Designing a minibinder against a bacterial metal-sulfur cluster biosynthetic enzyme

A tryptophan on one of the target's helices was the landmark of this binding site. The site also took in a loop containing two prolines and a helix on which a phenylalanine sat among acidic side chains. The target was a bacterial metal-sulfur cluster biosynthetic enzyme, and the binder was a 78-residue minibinder that faced it with its second and third helices.

Target sequence: MPAHYPSLKDYPRDHTSCPALWDALREVMDPEIPVSVVDMGLIVAISQQDGVVNLKLTFTAMGCPATEFILEDVRERLLREPGVKEVQIEVVWDPIWTKARLSEEGVEIMRSWGISA

Starting binder sequence: PVSPAEFYALLDELAEIDPELAALFRGNMDRMLALAASGKRSPRQRRFLARFMRYNLTHLARFIRRKVRRAREARRRQ

In silico complex, binder last:
């Protein structure tokens, strides 16, 4: 059954099922601006089972040249967490990214750097 | 971490295998250096700039080195 993944507003930003993984992802930054992948709204879903992290990511646009870097950096950061043995990442395009997915901190950082949010 | 000069040297190497990505990372570094040179920043903005600069000079630099190394290794196998 193909599923419409709900927007980040349907998954609370600090969803507590994987708090350590969410904190780890706040350290992973977009290479263009000082906004974490969490504050940028790129995390669609994350879960962990038996040492395997399942992560669904989105991006602001298809074909972004920085995608490879972000995927590698996310994987490396999560693998440093205790108990994580494997990270499986799925890139998804539904829900489509919009500025509504930015956290309040993400909006503030983008504004302070002269980027329209 | 690498110096900004070392980072630009890495970008020259990257440009030989992925010029679009090299241009993206170069533009970001140029912007960071311009913002740093512009002067009057709040303490919060200065912390963000310092954190972002360090992230680029560590994480991004490491990624670039790996990407260049992998591309050179693949060429040698031909």
């Amino acid at each position: 059954m193909p599923a419409h993944y709900p927007s980040l507003k349907d998954y609370p930003r600090d969803h507590t099922s994987c708090p350590a993984l969410w904190d780890a992802l706040r350290e992973v930054m977009d290479p263009e601006i000082p906004v974490s992948v969490v504050d940028m709204g790129l995390i669609v879903a994350i879960s962990q089972q038996d040492g395997v992290v399942n992560l669904k990511l989105t991006f602001t646009a298809m074909g972004c040249p920085a995608t490879e870097f972000i995927l590698e950096d996310v994987r490396e950061r999560l693998l440093r967490e205790p108990g994580v043995k494997e990270v499986q990442i799925e890139v998804v395009w539904d829900p489509i990214w919009t500025k509504a997915r930015l956290s309040e901190e993400g909006v503030e950082i983008m504004r302070s750097w002269g980027i329209s949010a | 971490p690498v110096s900004p000069a070392e980072f630009y040297a890495l970008l020259d190497e990257l440009a030989e295998i992925d010029p679009e990505l090299a241009a993206l990372f170069r533009g970001n570094m140029d912007r960071m250096l311009a913002l740093a040179a512009s002067g009057k920043r709040s303490p919060r903005q200065r912390r963000f700039l310092a954190r972002f600069m360090r992230y680029n000079l560590t994480h991004l630099a490491r990624f670039i080195r790996r990407k260049v190394r992998r591309a050179r290794e693949a060429r040698r196998r031909q």

Every structure, and every verdict on whether a swap helped, hurt or preserved binding, was computed rather than measured. Each candidate was made from the best design up to that point, called the baseline, and compared with it.

1. In the computational screen, methionine in place of the binder's Tyr55 was predicted to weaken binding greatly. From helix 3, the tyrosine had rested against target Met29 and Phe69 and formed hydrogen bonds to the Met29 backbone and to Asp73. The variant could not be placed reliably on the target. Methionine is hydrophobic but has neither ring nor hydroxyl, so it probably could not replace this combination of packing and hydrogen bonding.

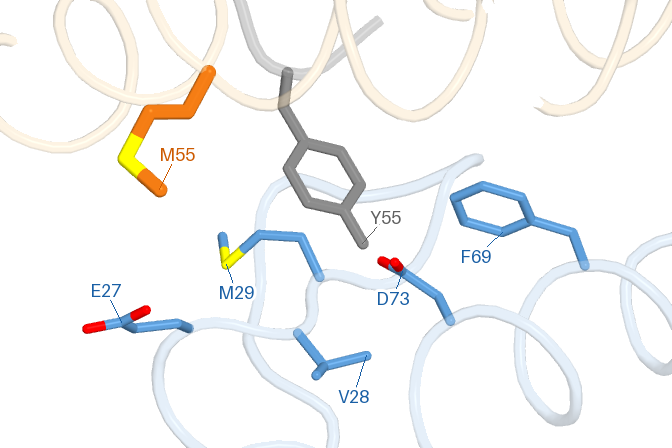
Methionine (orange) in place of binder Tyr55 (gray), with target residues including Met29, Phe69 and Asp73 in blue. Each close-up shows one of several predicted models, with close polar atoms joined by dashes; the discussion ignores those that don't recur across predictions.

2. With aspartate in place of the binder's Asn56, the complex was predicted to hold together far less tightly than the baseline. This helix 3 asparagine had only grazed target Pro31, and no dependable arrangement emerged after the swap. So light a contact did not explain the loss, although a negative charge might have been costly beside a target loop that already carried Asp30 and Glu32.

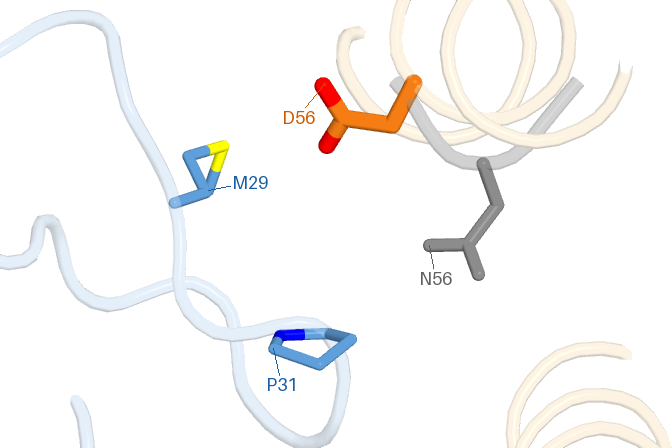
Aspartate in place of binder Asn56, laid onto the earlier design's pose, with target Met29 and Pro31.

3. Aspartate in place of the binder's Asn28 was assessed, and the candidate fell far short of the baseline in predicted binding. On helix 2, the asparagine had hydrogen-bonded to the backbone of target Pro31 and lain against Glu32. The variant had no trustworthy docked structure. An amide can donate a hydrogen bond to a backbone carbonyl, whereas a carboxylate cannot, and the new charge may also have repelled Glu32.

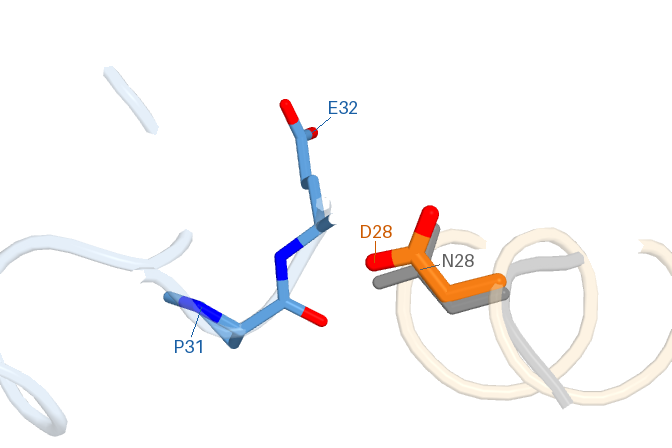
Aspartate in place of binder Asn28, laid onto the earlier design's pose, with target Pro31 and Glu32.

4. Aspartate in place of the binder's Arg31 was annotated as probably a much worse binder in the predictions. The helix 2 arginine had lain against target Trp113, the landmark tryptophan, and hydrogen-bonded to its backbone. With aspartate, the binder's position became uncertain. The swap shortened the side chain and reversed its charge near target Glu32, and either change could have mattered.

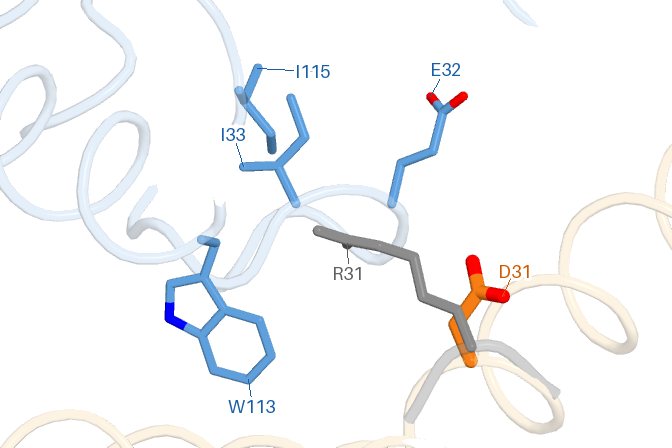
Aspartate in place of binder Arg31, with target Glu32, Ile33, Trp113 and Ile115.

5. What was modeled here was valine in place of the binder's Tyr55, and it appeared to impair binding. Valine kept none of the tyrosine's contacts with target Met29, Phe69 and Asp73, and made no lasting ones of its own. Binder Phe48 and Asn56 picked up contact with Met29, while binder Phe52 lost target Pro31 and Ile33. As with methionine, the likely problem was the missing ring and hydroxyl.

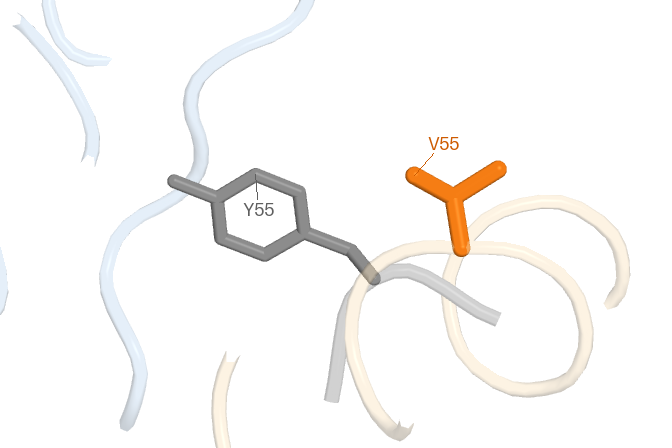
Valine in place of binder Tyr55, with the old binder laid onto the new pose and no target residue near enough to draw.

6. In the screen, methionine in place of the binder's Leu60 was predicted to leave binding about unchanged. The helix 3 leucine had touched target Phe69, and methionine kept that contact while also reaching Pro31. One hydrophobic side chain seemed able to stand in for the other, but the extra contact brought no clear benefit, and the baseline kept leucine.

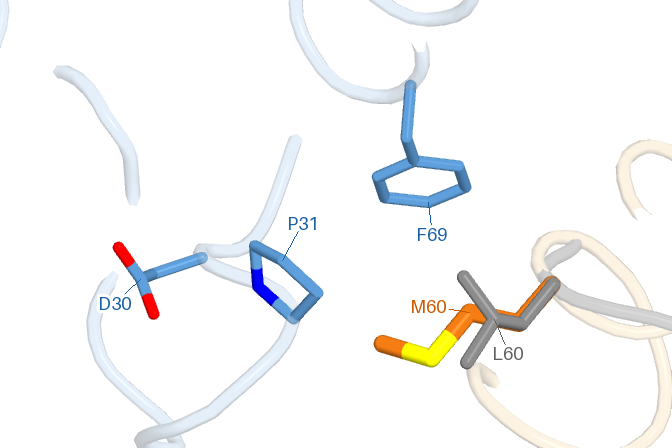
Methionine in place of binder Leu60, with target Asp30, Pro31 and Phe69.

7. The complex with glutamate in place of the binder's His59 was computed to be much looser than the baseline. The helix 3 histidine had leaned on target Phe69 and hydrogen-bonded to Asp73, whereas the variant found no convincing placement. Glutamate removed the ring and would have set one carboxylate beside another, a plausible source of repulsion.

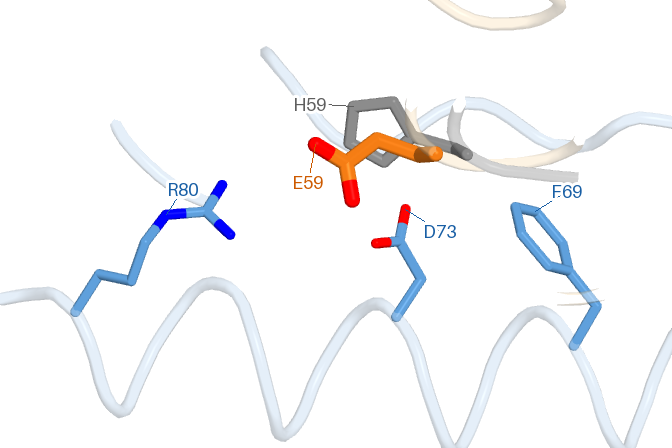
Glutamate in place of binder His59, with target Phe69, Asp73 and Arg80.

8. Lysine in place of the binder's Arg44 and valine in place of its Leu60 were assessed together, and the candidate far outperformed the baseline in predicted binding. Both sat on helix 3. Arginine had only brushed target Glu108, but lysine formed a salt bridge with it, while valine preserved leucine's contact with target Phe69. Elsewhere, binder Leu24 lost touch with target Glu32. The salt bridge was an appealing explanation, but neither swap was tried alone, so the credit belonged to the pair. Both entered the baseline.

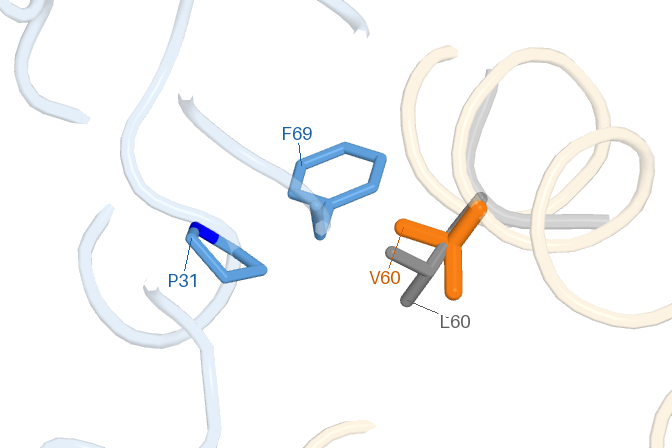
Valine in place of binder Leu60, with target Pro31 and Phe69.

9. With histidine in place of the binder's Arg66, the computed verdict was that binding was probably much worse. From helix 3, arginine had formed salt bridges with target Glu72 and Glu76. No reliable complex was obtained for the variant. Histidine is shorter and mostly uncharged at neutral pH, so it presumably lacked both the reach and the charge for this acidic pair.

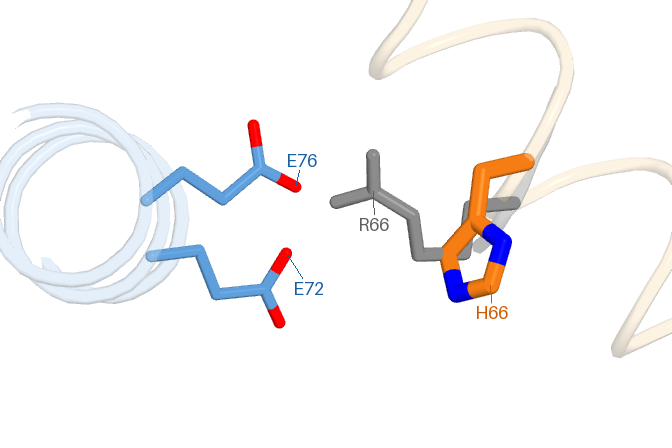
Histidine in place of binder Arg66, with target Glu72 and Glu76.

10. The swap modeled in this case was arginine in place of the binder's Phe63, and it appeared to weaken binding. The helix 3 ring had lain across target Glu68, Phe69 and Glu72. Arginine still touched the last two, hydrogen-bonded to the Phe69 backbone and formed salt bridges with Glu72 and Asp73. However, binder Tyr55 and His59 both lost their packing against Phe69. The new charge pairs apparently did not repay the disturbance to this aromatic cluster.

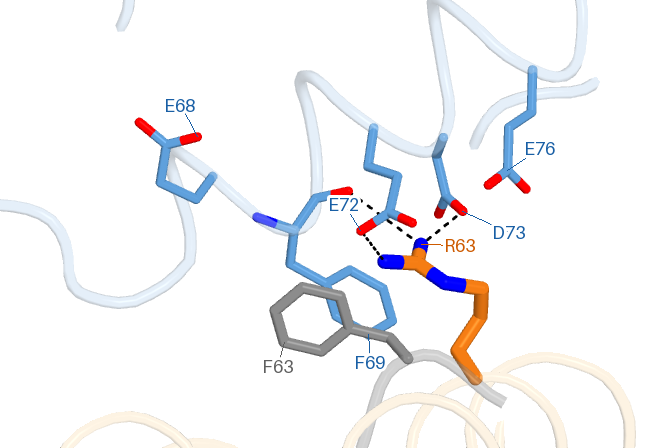
Arginine in place of binder Phe63, with target Glu68, Phe69, Glu72, Asp73 and Glu76.

11. In the screen, phenylalanine in place of the binder's Leu24 was predicted to strengthen binding. In the baseline, this helix 2 leucine had touched only target Pro65, whereas the ring also reached Glu32 and Ala66. There were costs: binder Asn28 lost its hydrogen bond to target Pro31, binder Phe52 lost target Pro31 and Ile33, and binder Asp18 came near the like-charged target Glu68. Broader packing probably outweighed them, and Phe24 was carried forward.

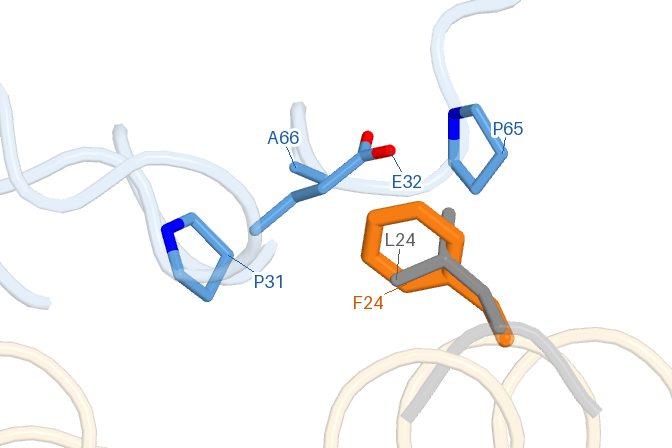
Phenylalanine in place of binder Leu24, with target Pro31, Glu32, Pro65 and Ala66.

12. The variant with tyrosine in place of the binder's His59 was expected to bind far less tightly than the baseline. Histidine had nestled against target Phe69 and Asp73, but tyrosine scarcely met either. Binder Arg51 and Asn56 also lost hydrogen bonds to the backbone of the target loop. Taken with the glutamate result, this suggested that the position suited a compact polar ring with no negative charge.

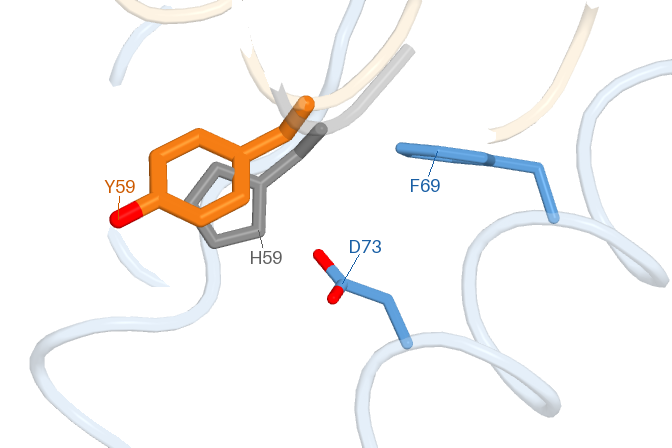
Tyrosine in place of binder His59, with target Phe69 and Asp73.

13. Leucine in place of the binder's Phe52 was assessed, and the candidate outperformed the baseline in predicted binding. By this stage the helix 3 phenylalanine packed only against target Glu32. Leucine touched Pro31, Glu32, Ile33, Pro34 and Trp113, the same target residues that phenylalanine had reached in the starting design. Binder Gln45 also gained a hydrogen bond to the backbone of target Ser112. The smaller side chain may have better fitted an interface altered by earlier swaps, and Leu52 joined the baseline.

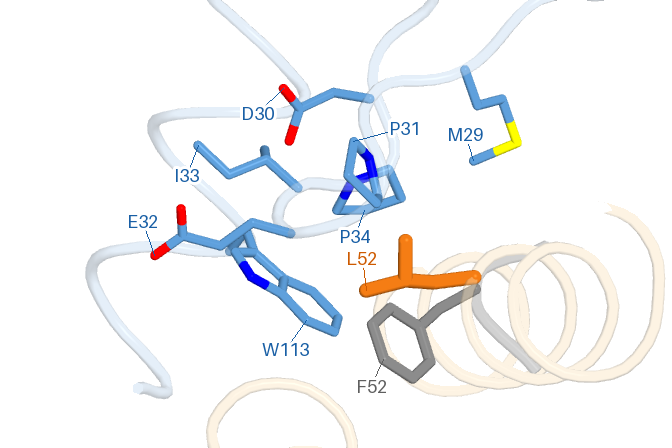
Leucine in place of binder Phe52, with the target loop from Met29 to Pro34 and Trp113.

14. Histidine in place of the binder's Phe48 was annotated as probably neutral for predicted binding. The helix 3 phenylalanine had contacted target Pro34, Ile109, Ser112 and Trp113, and histidine retained all but Ser112. A smaller, more polar ring seemed adequate here, but it offered no advantage, and phenylalanine stayed.

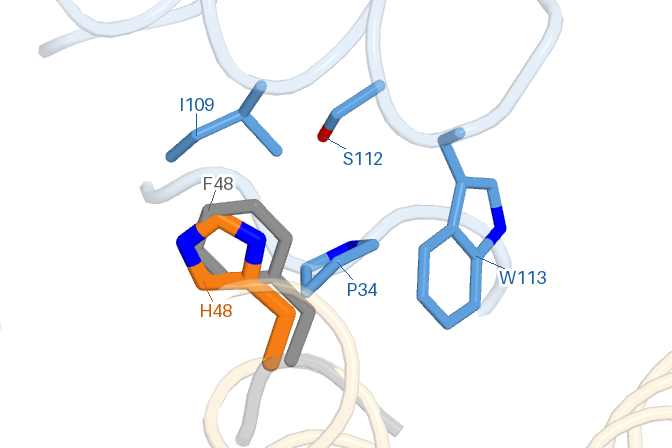
Histidine in place of binder Phe48, with target Pro34, Ile109, Ser112 and Trp113.

15. What was modeled next was tyrosine in place of the binder's Leu52, and it appeared to impair binding. Tyrosine hydrogen-bonded to the backbone of target Pro31 and Glu32 but gave up leucine's contact with Ile33. Binder Arg31 lost its salt bridge with target Glu32, and binder Phe24 and Phe48 lost target Pro31 and Pro34, respectively. Like phenylalanine, tyrosine may have been too bulky to sit well against the loop in this background.

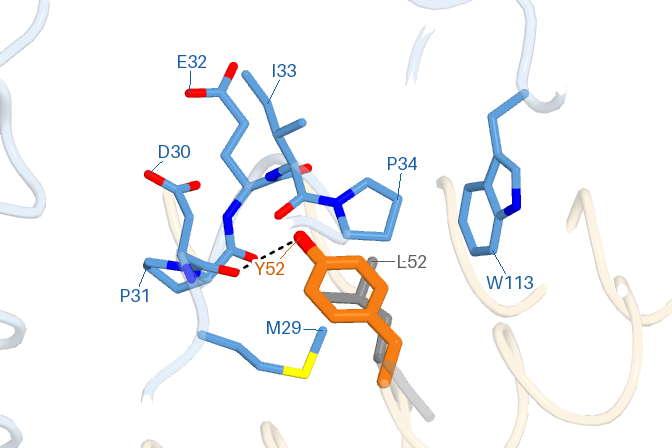
Tyrosine in place of binder Leu52, with the target loop from Met29 to Pro34 and Trp113.

16. In the screen, proline in place of the binder's Ala61 was predicted to leave binding essentially as it was. Neither residue made lasting contact with the target, which may explain the indifference. Proline usually strains a helix, so the result was no assurance that helix 3 would be equally stable. The baseline retained alanine.

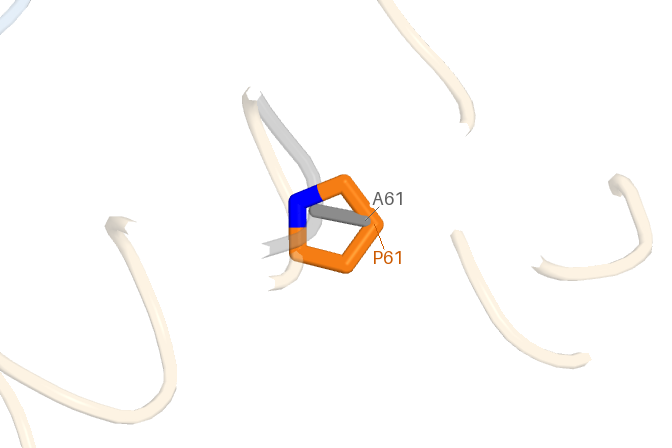
Proline in place of binder Ala61, with no target residue near enough to draw.

17. With methionine in place of the binder's Arg51 and isoleucine in place of its Tyr55, the complex was predicted to be far weaker than the baseline. On helix 3, arginine had rested on target Met29, while tyrosine had touched target Val28, Met29 and Phe69 and hydrogen-bonded to the Met29 backbone and Asp73. The variant's placement was unresolved. Losing tyrosine was a likely contributor, given the other swaps at that position, but the effect of the methionine could not be separated out.

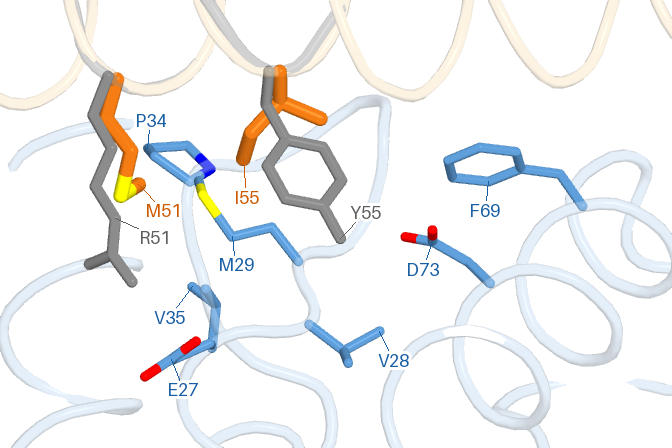
Methionine and isoleucine in place of binder Arg51 and Tyr55, laid onto the earlier design's pose, with target residues including Met29, Pro34, Phe69 and Asp73.

The best design overall was candidate 13, which carried Phe24, Lys44, Leu52 and Val60. It was predicted to bind far better than the starting design, and its interface was modeled with confidence.

Final binder sequence: PVSPAEFYALLDELAEIDPELAAFFRGNMDRMLALAASGKRSPKQRRFLARLMRYNLTHVARFIRRKVRRAREARRRQ

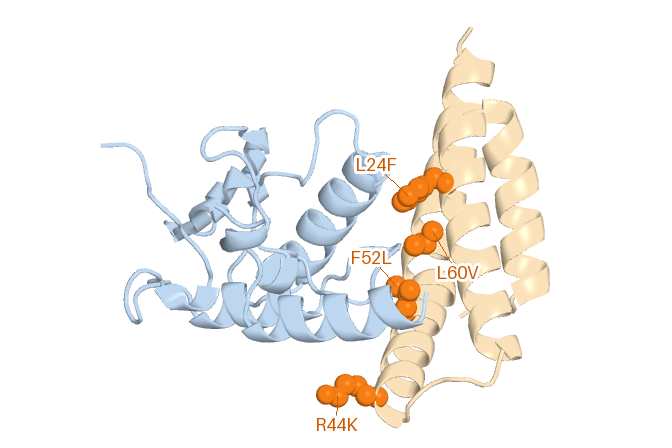
The whole final complex, with the target in pale blue, the binder in pale orange and the side chains that differ from the start as orange spheres.

Around target Phe69 and Asp73, the predictions favored a cluster of binder rings: tyrosine at 55 for packing and hydrogen bonding, compact histidine at 59 and phenylalanine at 63, with an aliphatic side chain at 60. Against the target's proline-containing loops, they favored phenylalanine at binder position 24 together with leucine at 52. Beside target Trp113, either phenylalanine or histidine served at binder position 48.

The predictions also favored positive charge opposite the target's acids. In the best design, binder Arg66 paired with target Glu72 and Glu76, binder Arg31 with target Glu32, and binder Lys44, tested only alongside Val60, with target Glu108. They disfavored acidic side chains at binder positions 28, 31, 56 and 59, aliphatic replacements for Tyr55, tyrosine at 52 or 59, and histidine at 66. Even added salt bridges, as with arginine at 63, were a poor trade when neighboring residues lost their packing.